The target is an HPt domain-containing protein from Novosphingobium lindaniclasticum.

Target sequence: MVTEARDPFAAVRARFVDRLIDDRATLAKEDALSNDAAKVTAHRLAGLAGTLGYTEVSLAAKALEALLMDKGSVTPEAGEARDLLLEQIDLLLSQ

Starting nanobody, numbered sequentially along the chain: DVQLQASGGGSVQAGGSLRLSCVASQNITDKNLMGWYRQVPGSQRERVALIYDGETGYAGSVEGRFTISRDNAKNSIYLQMNNLKPEDSAVYYCRALIGSVYWGQGTQVTVSS

Predicted starting complex, target first:
């Protein structure tokens, strides 16, 4: 078990995790990929998660963002990337 | 496109104080994760302090001596550095997550014995 004395950025990380629940809800909506909400959320998550050391969430968010930017429209690949991101978020939240 | 302008560096004797400022070219809010990093030539850039949504964090080497703060009305964050030590000498960079990640150009801090 890690004490707060060993993680000097724990409060900032905890605040990020608190907000992650809302981001998950946004990404999980049936029409998320057909509007800007998923793109904006993926972009923000890639930066925040990467900064705070949640590498798998960050990489999954970057992959989704890239697919939404490159294709210009919803594709099966973007759907798969969104599902992977949701999976990584769920793993993080279960800790 | 966001630009970050860091300032406030300089030379100071050990035990002294400096206050760094970083001004963003866009409006910032508490939801924008921002921070200060420092780098000595030949080493990796290290995280010094973060501020996000009312919470702060500090590297162990500076805790109790440095204070990060935010003034959203001035689009700025600050780093108050007290009881400076020679090992605090570095180029200090501000970093902001405002949609994307942005870095300031850096400001040199030199602490002499």

All structures here, and every verdict on whether a mutation strengthens, weakens or preserves binding, come from computation rather than measurement.

## Position 55

Problem: What does E55D, in CDR2, do to the starting design?

Solution: Predicted binding is greatly reduced. The binder's Glu55 lies against the target's Ala11, Val12 and Arg15, whereas the mutant cannot be placed reliably on the target. Aspartate keeps the charge but is one methylene shorter, so reach may matter here. Glu55 stays.

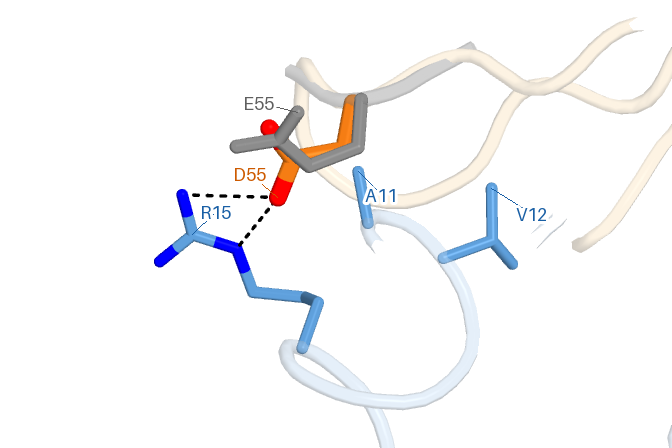
E55D near the target's Ala11, Val12 and Arg15, with the old side chain gray, the new one orange and target residues blue. These views use one predicted model apiece and draw its polar contacts as dashes; the text goes by what most predictions agree on, which may be fewer bonds.

## Position 29

Problem: How does T29N, in CDR1, fare?

Solution: Predicted affinity rises. Neither threonine nor asparagine touches the target consistently, so contacts do not explain the gain. This mutant becomes the working design.

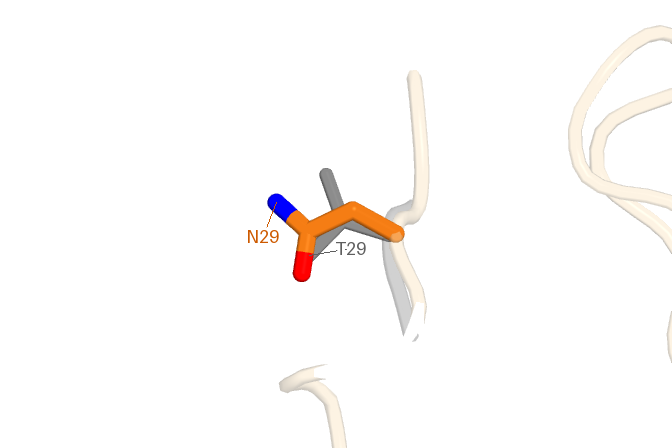
T29N, with no target residue close enough to be drawn.

## Position 53

Problem: What follows from D53G in CDR2?

Solution: It is predicted to be very damaging. The binder's Asp53 rests against the target's Arg15 and forms a salt bridge with it. Glycine has no side chain to do either, which probably explains why no dependable complex emerges. Asp53 is kept.

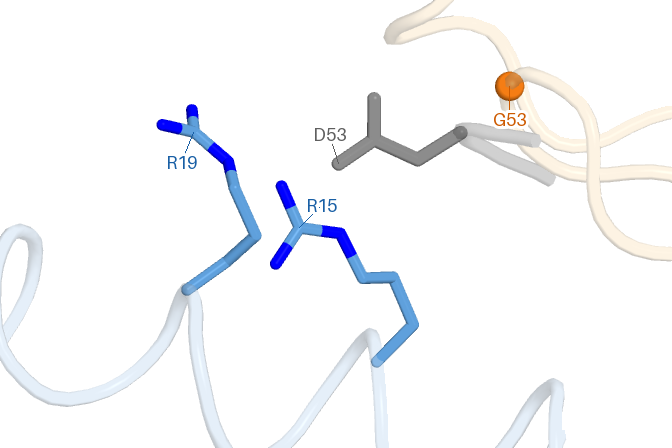
D53G, laid onto the earlier pose, near the target's Arg15 and Arg19.

## Position 97

Problem: How does the working design respond to L97Y in CDR3?

Solution: Predicted affinity falls sharply. The binder's Leu97 fits against the target's Gly47 and Leu48, and with tyrosine the binding mode becomes uncertain. A glycine in a helix lets a neighbor come close to the backbone, and a long, rigid ring may not fit where leucine does. Leu97 remains.

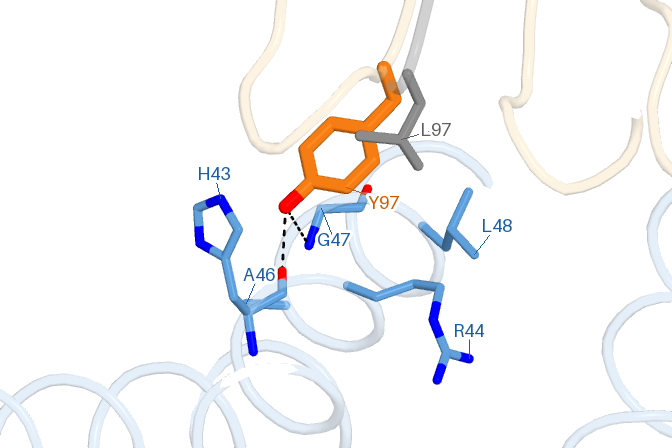
L97Y near the target's His43, Arg44, Gly47 and Leu48.

## Position 57

Problem: What is the effect of G57I in CDR2?

Solution: It is expected to hurt badly. The binder's Gly57 only grazes the target's Pro8, Phe9 and Val12, and the mutant has no trustworthy bound arrangement. Branched isoleucine may crowd those residues, or the loop may need glycine's backbone freedom. The mutation is dropped.

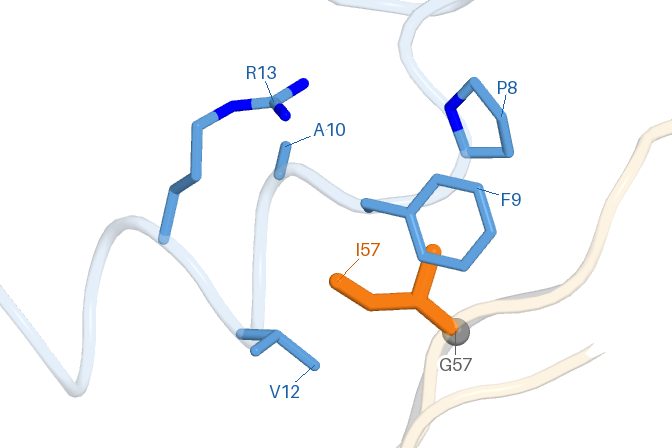
G57I, laid onto the earlier pose, near the target's Pro8, Phe9 and Val12.

## Position 53 with asparagine

Problem: What happens with D53N in CDR2?

Solution: Predicted binding is strongly reduced, and the mutant's placement is unreliable. Asparagine has nearly the shape of aspartate but no charge, so it cannot form the salt bridge to the target's Arg15. This suggests that the charge itself matters. The working design keeps Asp53.

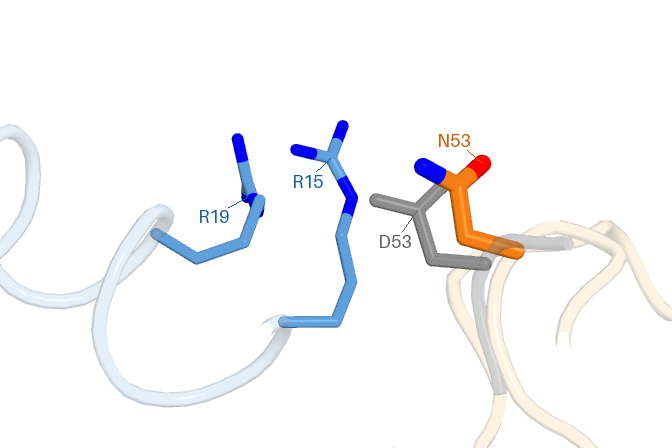
D53N, laid onto the earlier pose, near the target's Arg15 and Arg19.

## Position 53 with leucine

Problem: And D53L, at the same site?

Solution: It is predicted to diminish binding, though less severely than glycine or asparagine. The binder's Leu53 still leans on the target's Arg15 and makes a backbone-mediated hydrogen bond with it, but the salt bridge is gone. Nonpolar contact seems to compensate only partly, and leucine is not adopted.

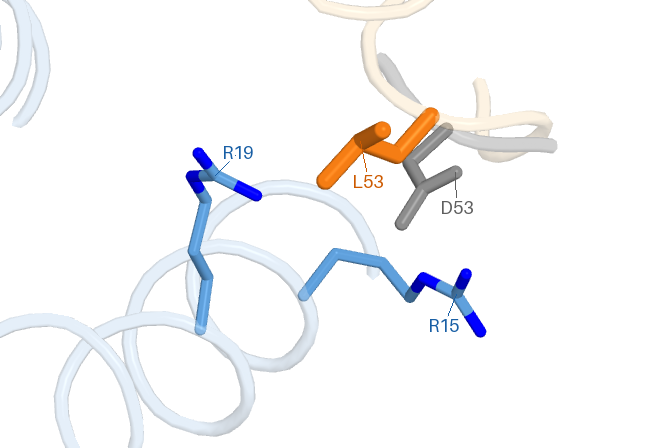
D53L near the target's Arg15 and Arg19.

## Positions 33 and 50

Problem: What do L33T in CDR1 and L50R in CDR2 do together?

Solution: Predicted affinity falls steeply. The binder's Leu33 sits on the target's Leu48, Thr51 and Leu52, while its Leu50 covers the target's Phe9 and Val12. The double mutant yields no reliable complex. A smaller polar residue and a charged one both seem poorly suited to this largely hydrophobic surface, but their effects cannot be separated. Both leucines stay.

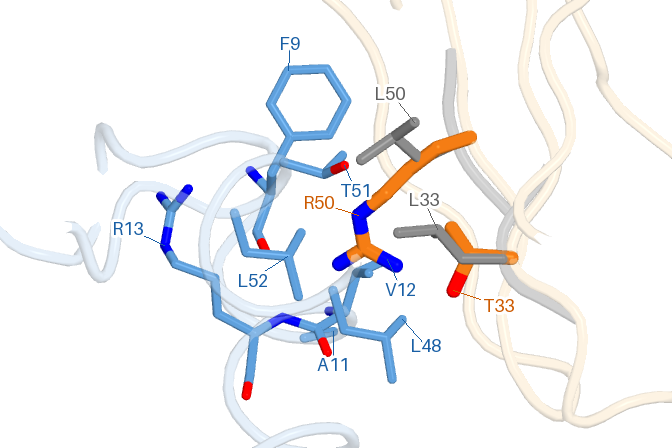
L33T and L50R, laid onto the earlier pose, near the target's Phe9, Val12, Leu48, Thr51 and Leu52.

## Position 53 with serine

Problem: How does D53S, in CDR2, compare with the working design?

Solution: It is expected to hurt, and how the mutant would dock is unclear. Serine can form hydrogen bonds, but its short, neutral side chain probably cannot replace the ion pair with the target's Arg15. Asp53 is retained.

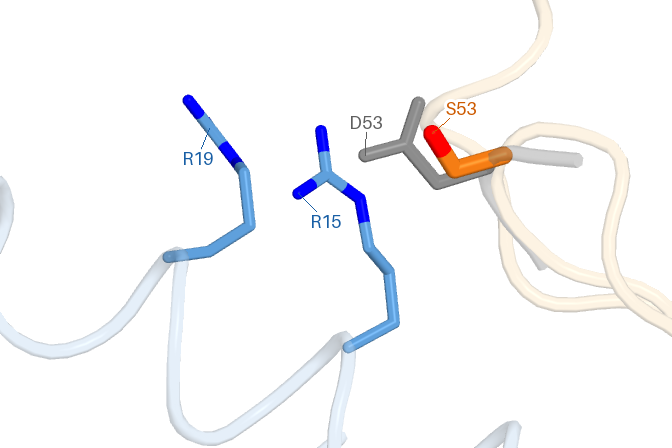
D53S, laid onto the earlier pose, near the target's Arg15 and Arg19.

## Position 50

Problem: What does L50G, in CDR2, do on its own?

Solution: Predicted binding is much reduced, with no convincing bound structure. Glycine removes the side chain that covers the target's Phe9 and Val12, probably leaving a gap in the hydrophobic contact. Leu50 stays in the working design.

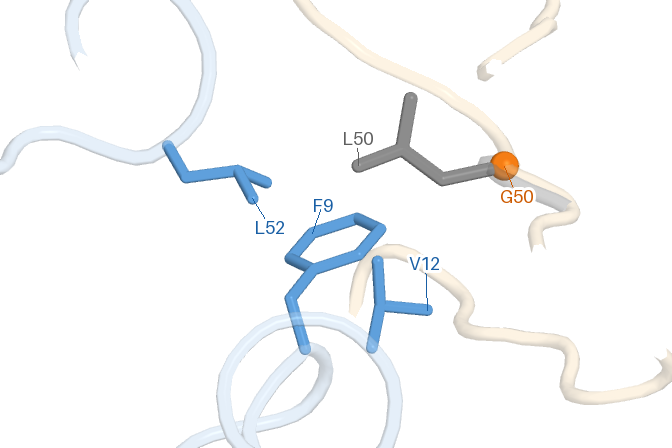
L50G, laid onto the earlier pose, near the target's Phe9, Val12 and Leu52.

## Position 53 with threonine

Problem: What is the result of D53T in CDR2?

Solution: It is predicted to be highly damaging, and the mutant's position on the target is uncertain. Like glycine, asparagine, leucine and serine, threonine lacks a negative charge to pair with the target's Arg15. That shared loss is the likeliest cause, although it does not explain why some cost more than others. Asp53 remains.

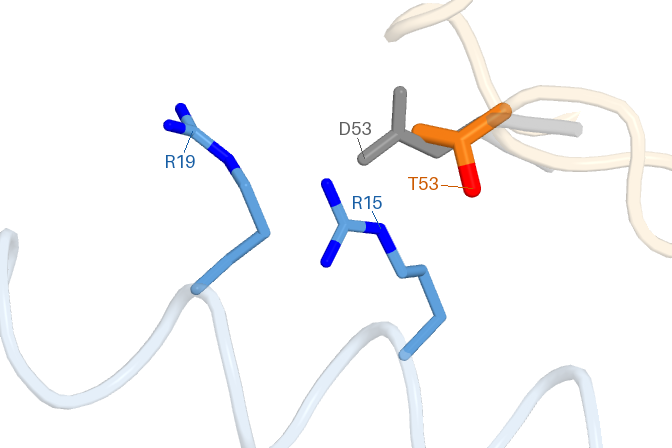
D53T, laid onto the earlier pose, near the target's Arg15 and Arg19.

## Position 59

Problem: How does A59M, in CDR2, affect the design?

Solution: Predicted binding is improved. Alanine and methionine both merely brush the target's Phe9. A flexible, nonpolar side chain is a reasonable neighbor for an aromatic ring, but no new contact accounts for the gain. Met59 joins Asn29 in the working design.

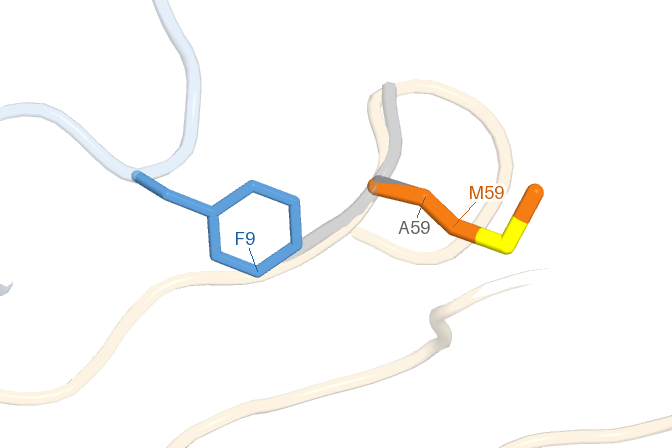
A59M near the target's Phe9.

## Positions 31 and 100

Problem: What comes of pairing K31G in CDR1 with S100D in CDR3?

Solution: The pair is predicted to boost binding. The binder's Lys31 holds a positive charge close to the target's Arg19, whereas Gly31 hardly meets that residue. The binder's Ser100 hydrogen bonds to the target's His43, which Asp100 only skims. Relief of charge repulsion may outweigh the lost hydrogen bond, but neither mutation is tested alone, so neither can be credited. Both enter the working design.

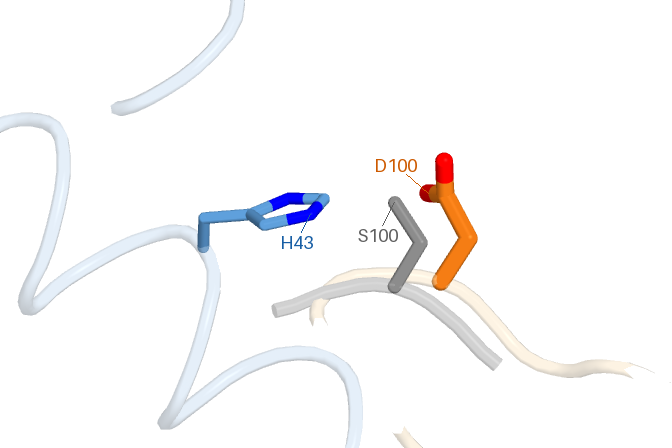
S100D near the target's His43.

## Position 95

Problem: What does R95Y do in CDR3?

Solution: Predicted binding is essentially unchanged. The binder's Arg95 presses against the target's Thr51 and hydrogen bonds to it, and Tyr95 does both as well. A large side chain with a hydrogen-bonding tip appears sufficient, charged or not. With no clear gain, Arg95 stays.

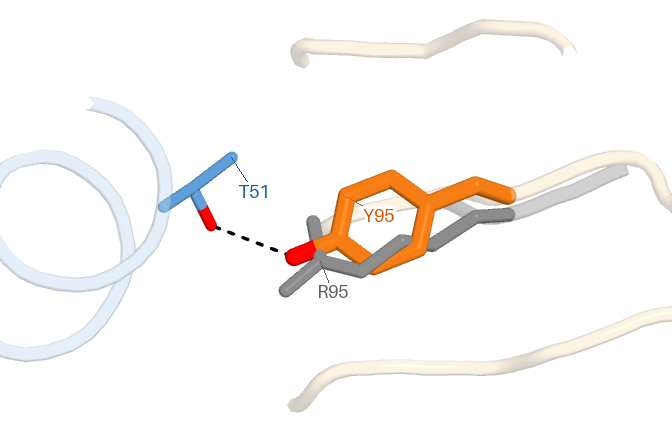
R95Y near the target's Thr51.

## Position 55 with phenylalanine

Problem: How does E55F, in CDR2, turn out?

Solution: It is predicted to be tolerated. In the current working design, Glu55 lies on the target's Ala11, Val12 and Arg15 and also forms a salt bridge with Arg15. Phe55 keeps the packing without the bridge, and the binder's Asp53 loses its backbone-mediated hydrogen bond with Arg15 and a salt bridge it now has with the target's Arg19.

The ring's nonpolar surface may offset these losses. Alongside E55D, tested in the starting design, this suggests that reach counts for more than charge here. Glu55 is kept.

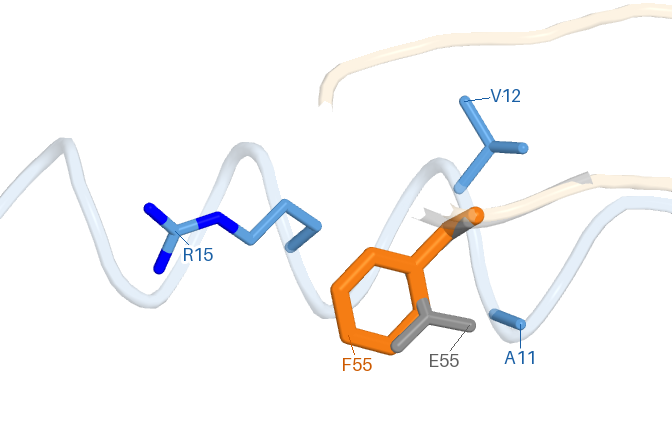
E55F near the target's Ala11, Val12 and Arg15.

## Positions 55 and 97

Problem: What happens when E55W in CDR2 is combined with L97Y in CDR3?

Solution: Predicted affinity falls a long way, and no reliable complex is found. The mutations replace the binder's Glu55, which meets the target's Ala11, Val12 and Arg15, and its Leu97, which meets the target's Gly47 and Leu48. L97Y alone is already predicted to be very damaging in an earlier design, so it could explain the result, leaving tryptophan's effect unknown. Neither is carried forward.

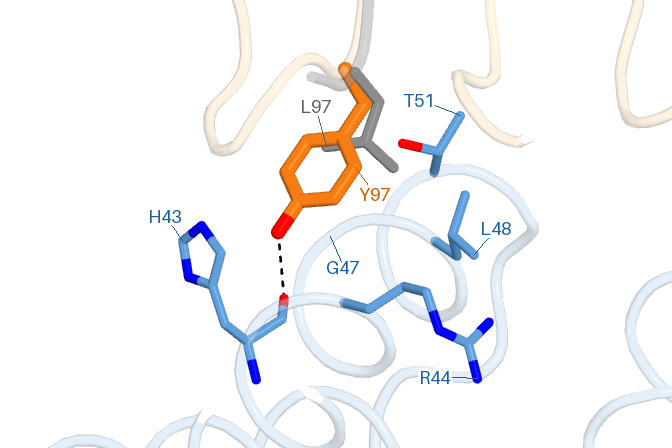
L97Y near the target's His43, Gly47, Leu48 and Thr51.

## Position 52

Problem: What is the effect of Y52D in CDR2?

Solution: It is predicted to diminish binding greatly. The binder's Tyr52 spans the target's Val12, Arg15, Phe16 and Leu48. Of these, Asp52 touches only Arg15, although it gains a salt bridge with the target's Arg19. The binder's Asp53 also loses its backbone-mediated hydrogen bond with Arg15, and Glu55 loses its salt bridge. One new ion pair apparently cannot make up for these bonds and the ring's broad packing. Tyr52 stays.

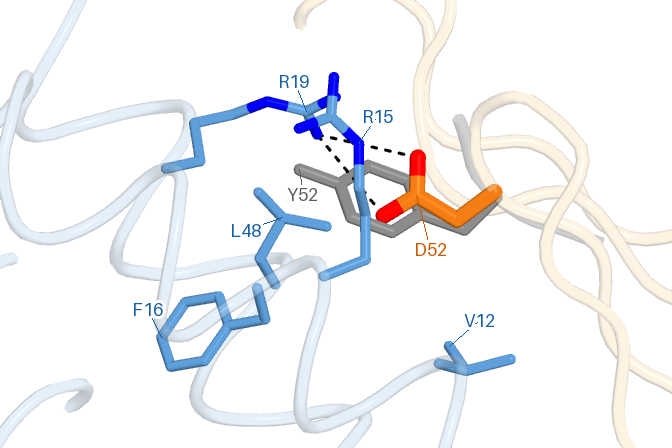
Y52D near the target's Val12, Arg15, Phe16, Arg19 and Leu48.

## What the target wants

The best design overall carries T29N, K31G, A59M and S100D. Its interface is modelled with confidence, and its predicted binding is greatly improved over the start.

Final sequence: DVQLQASGGGSVQAGGSLRLSCVASQNINDGNLMGWYRQVPGSQRERVALIYDGETGYMGSVEGRFTISRDNAKNSIYLQMNNLKPEDSAVYYCRALIGDVYWGQGTQVTVSS

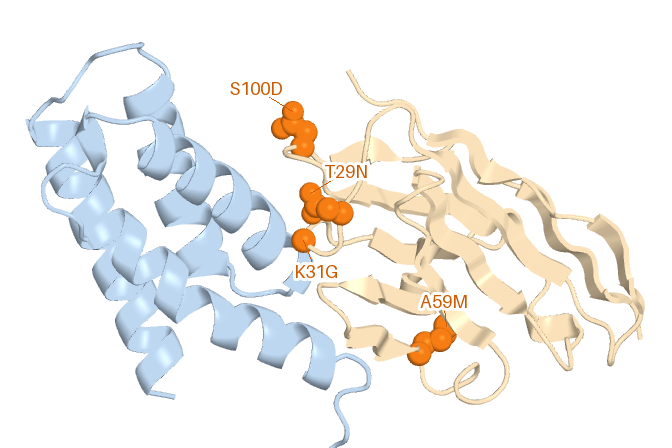
The whole final complex, with the target pale blue, the binder pale orange and side chains that differ from the start as orange spheres.

The predictions favor a hydrophobic center: the binder's Tyr52 across the target's Val12, Phe16 and Leu48, Leu50 on Phe9 and Val12, and Leu97 against Gly47 and Leu48. The binder's Leu33, never varied alone, extends this patch to Thr51 and Leu52.

Beside that center, they favor aspartate at binder position 53, pairing with the target's Arg15 and Arg19. Position 55 appears to need a side chain that reaches well across the target's Ala11, Val12 and Arg15, either glutamate or phenylalanine. Position 95 accepts arginine or tyrosine as a hydrogen-bond partner for the target's Thr51. The binder's framework Arg47 and CDR3 Gly99 add hydrogen bonds to the target's Thr51 and His43 respectively, but neither is tested.

The predictions also favor Asn29, Met59 and the Gly31 and Asp100 pair, though these barely engage the target, if at all. They argue against removing the charge at 53, shortening 55 to aspartate, stripping the large side chains from 50 or 52, and adding bulk with isoleucine at 57 or tyrosine at 97.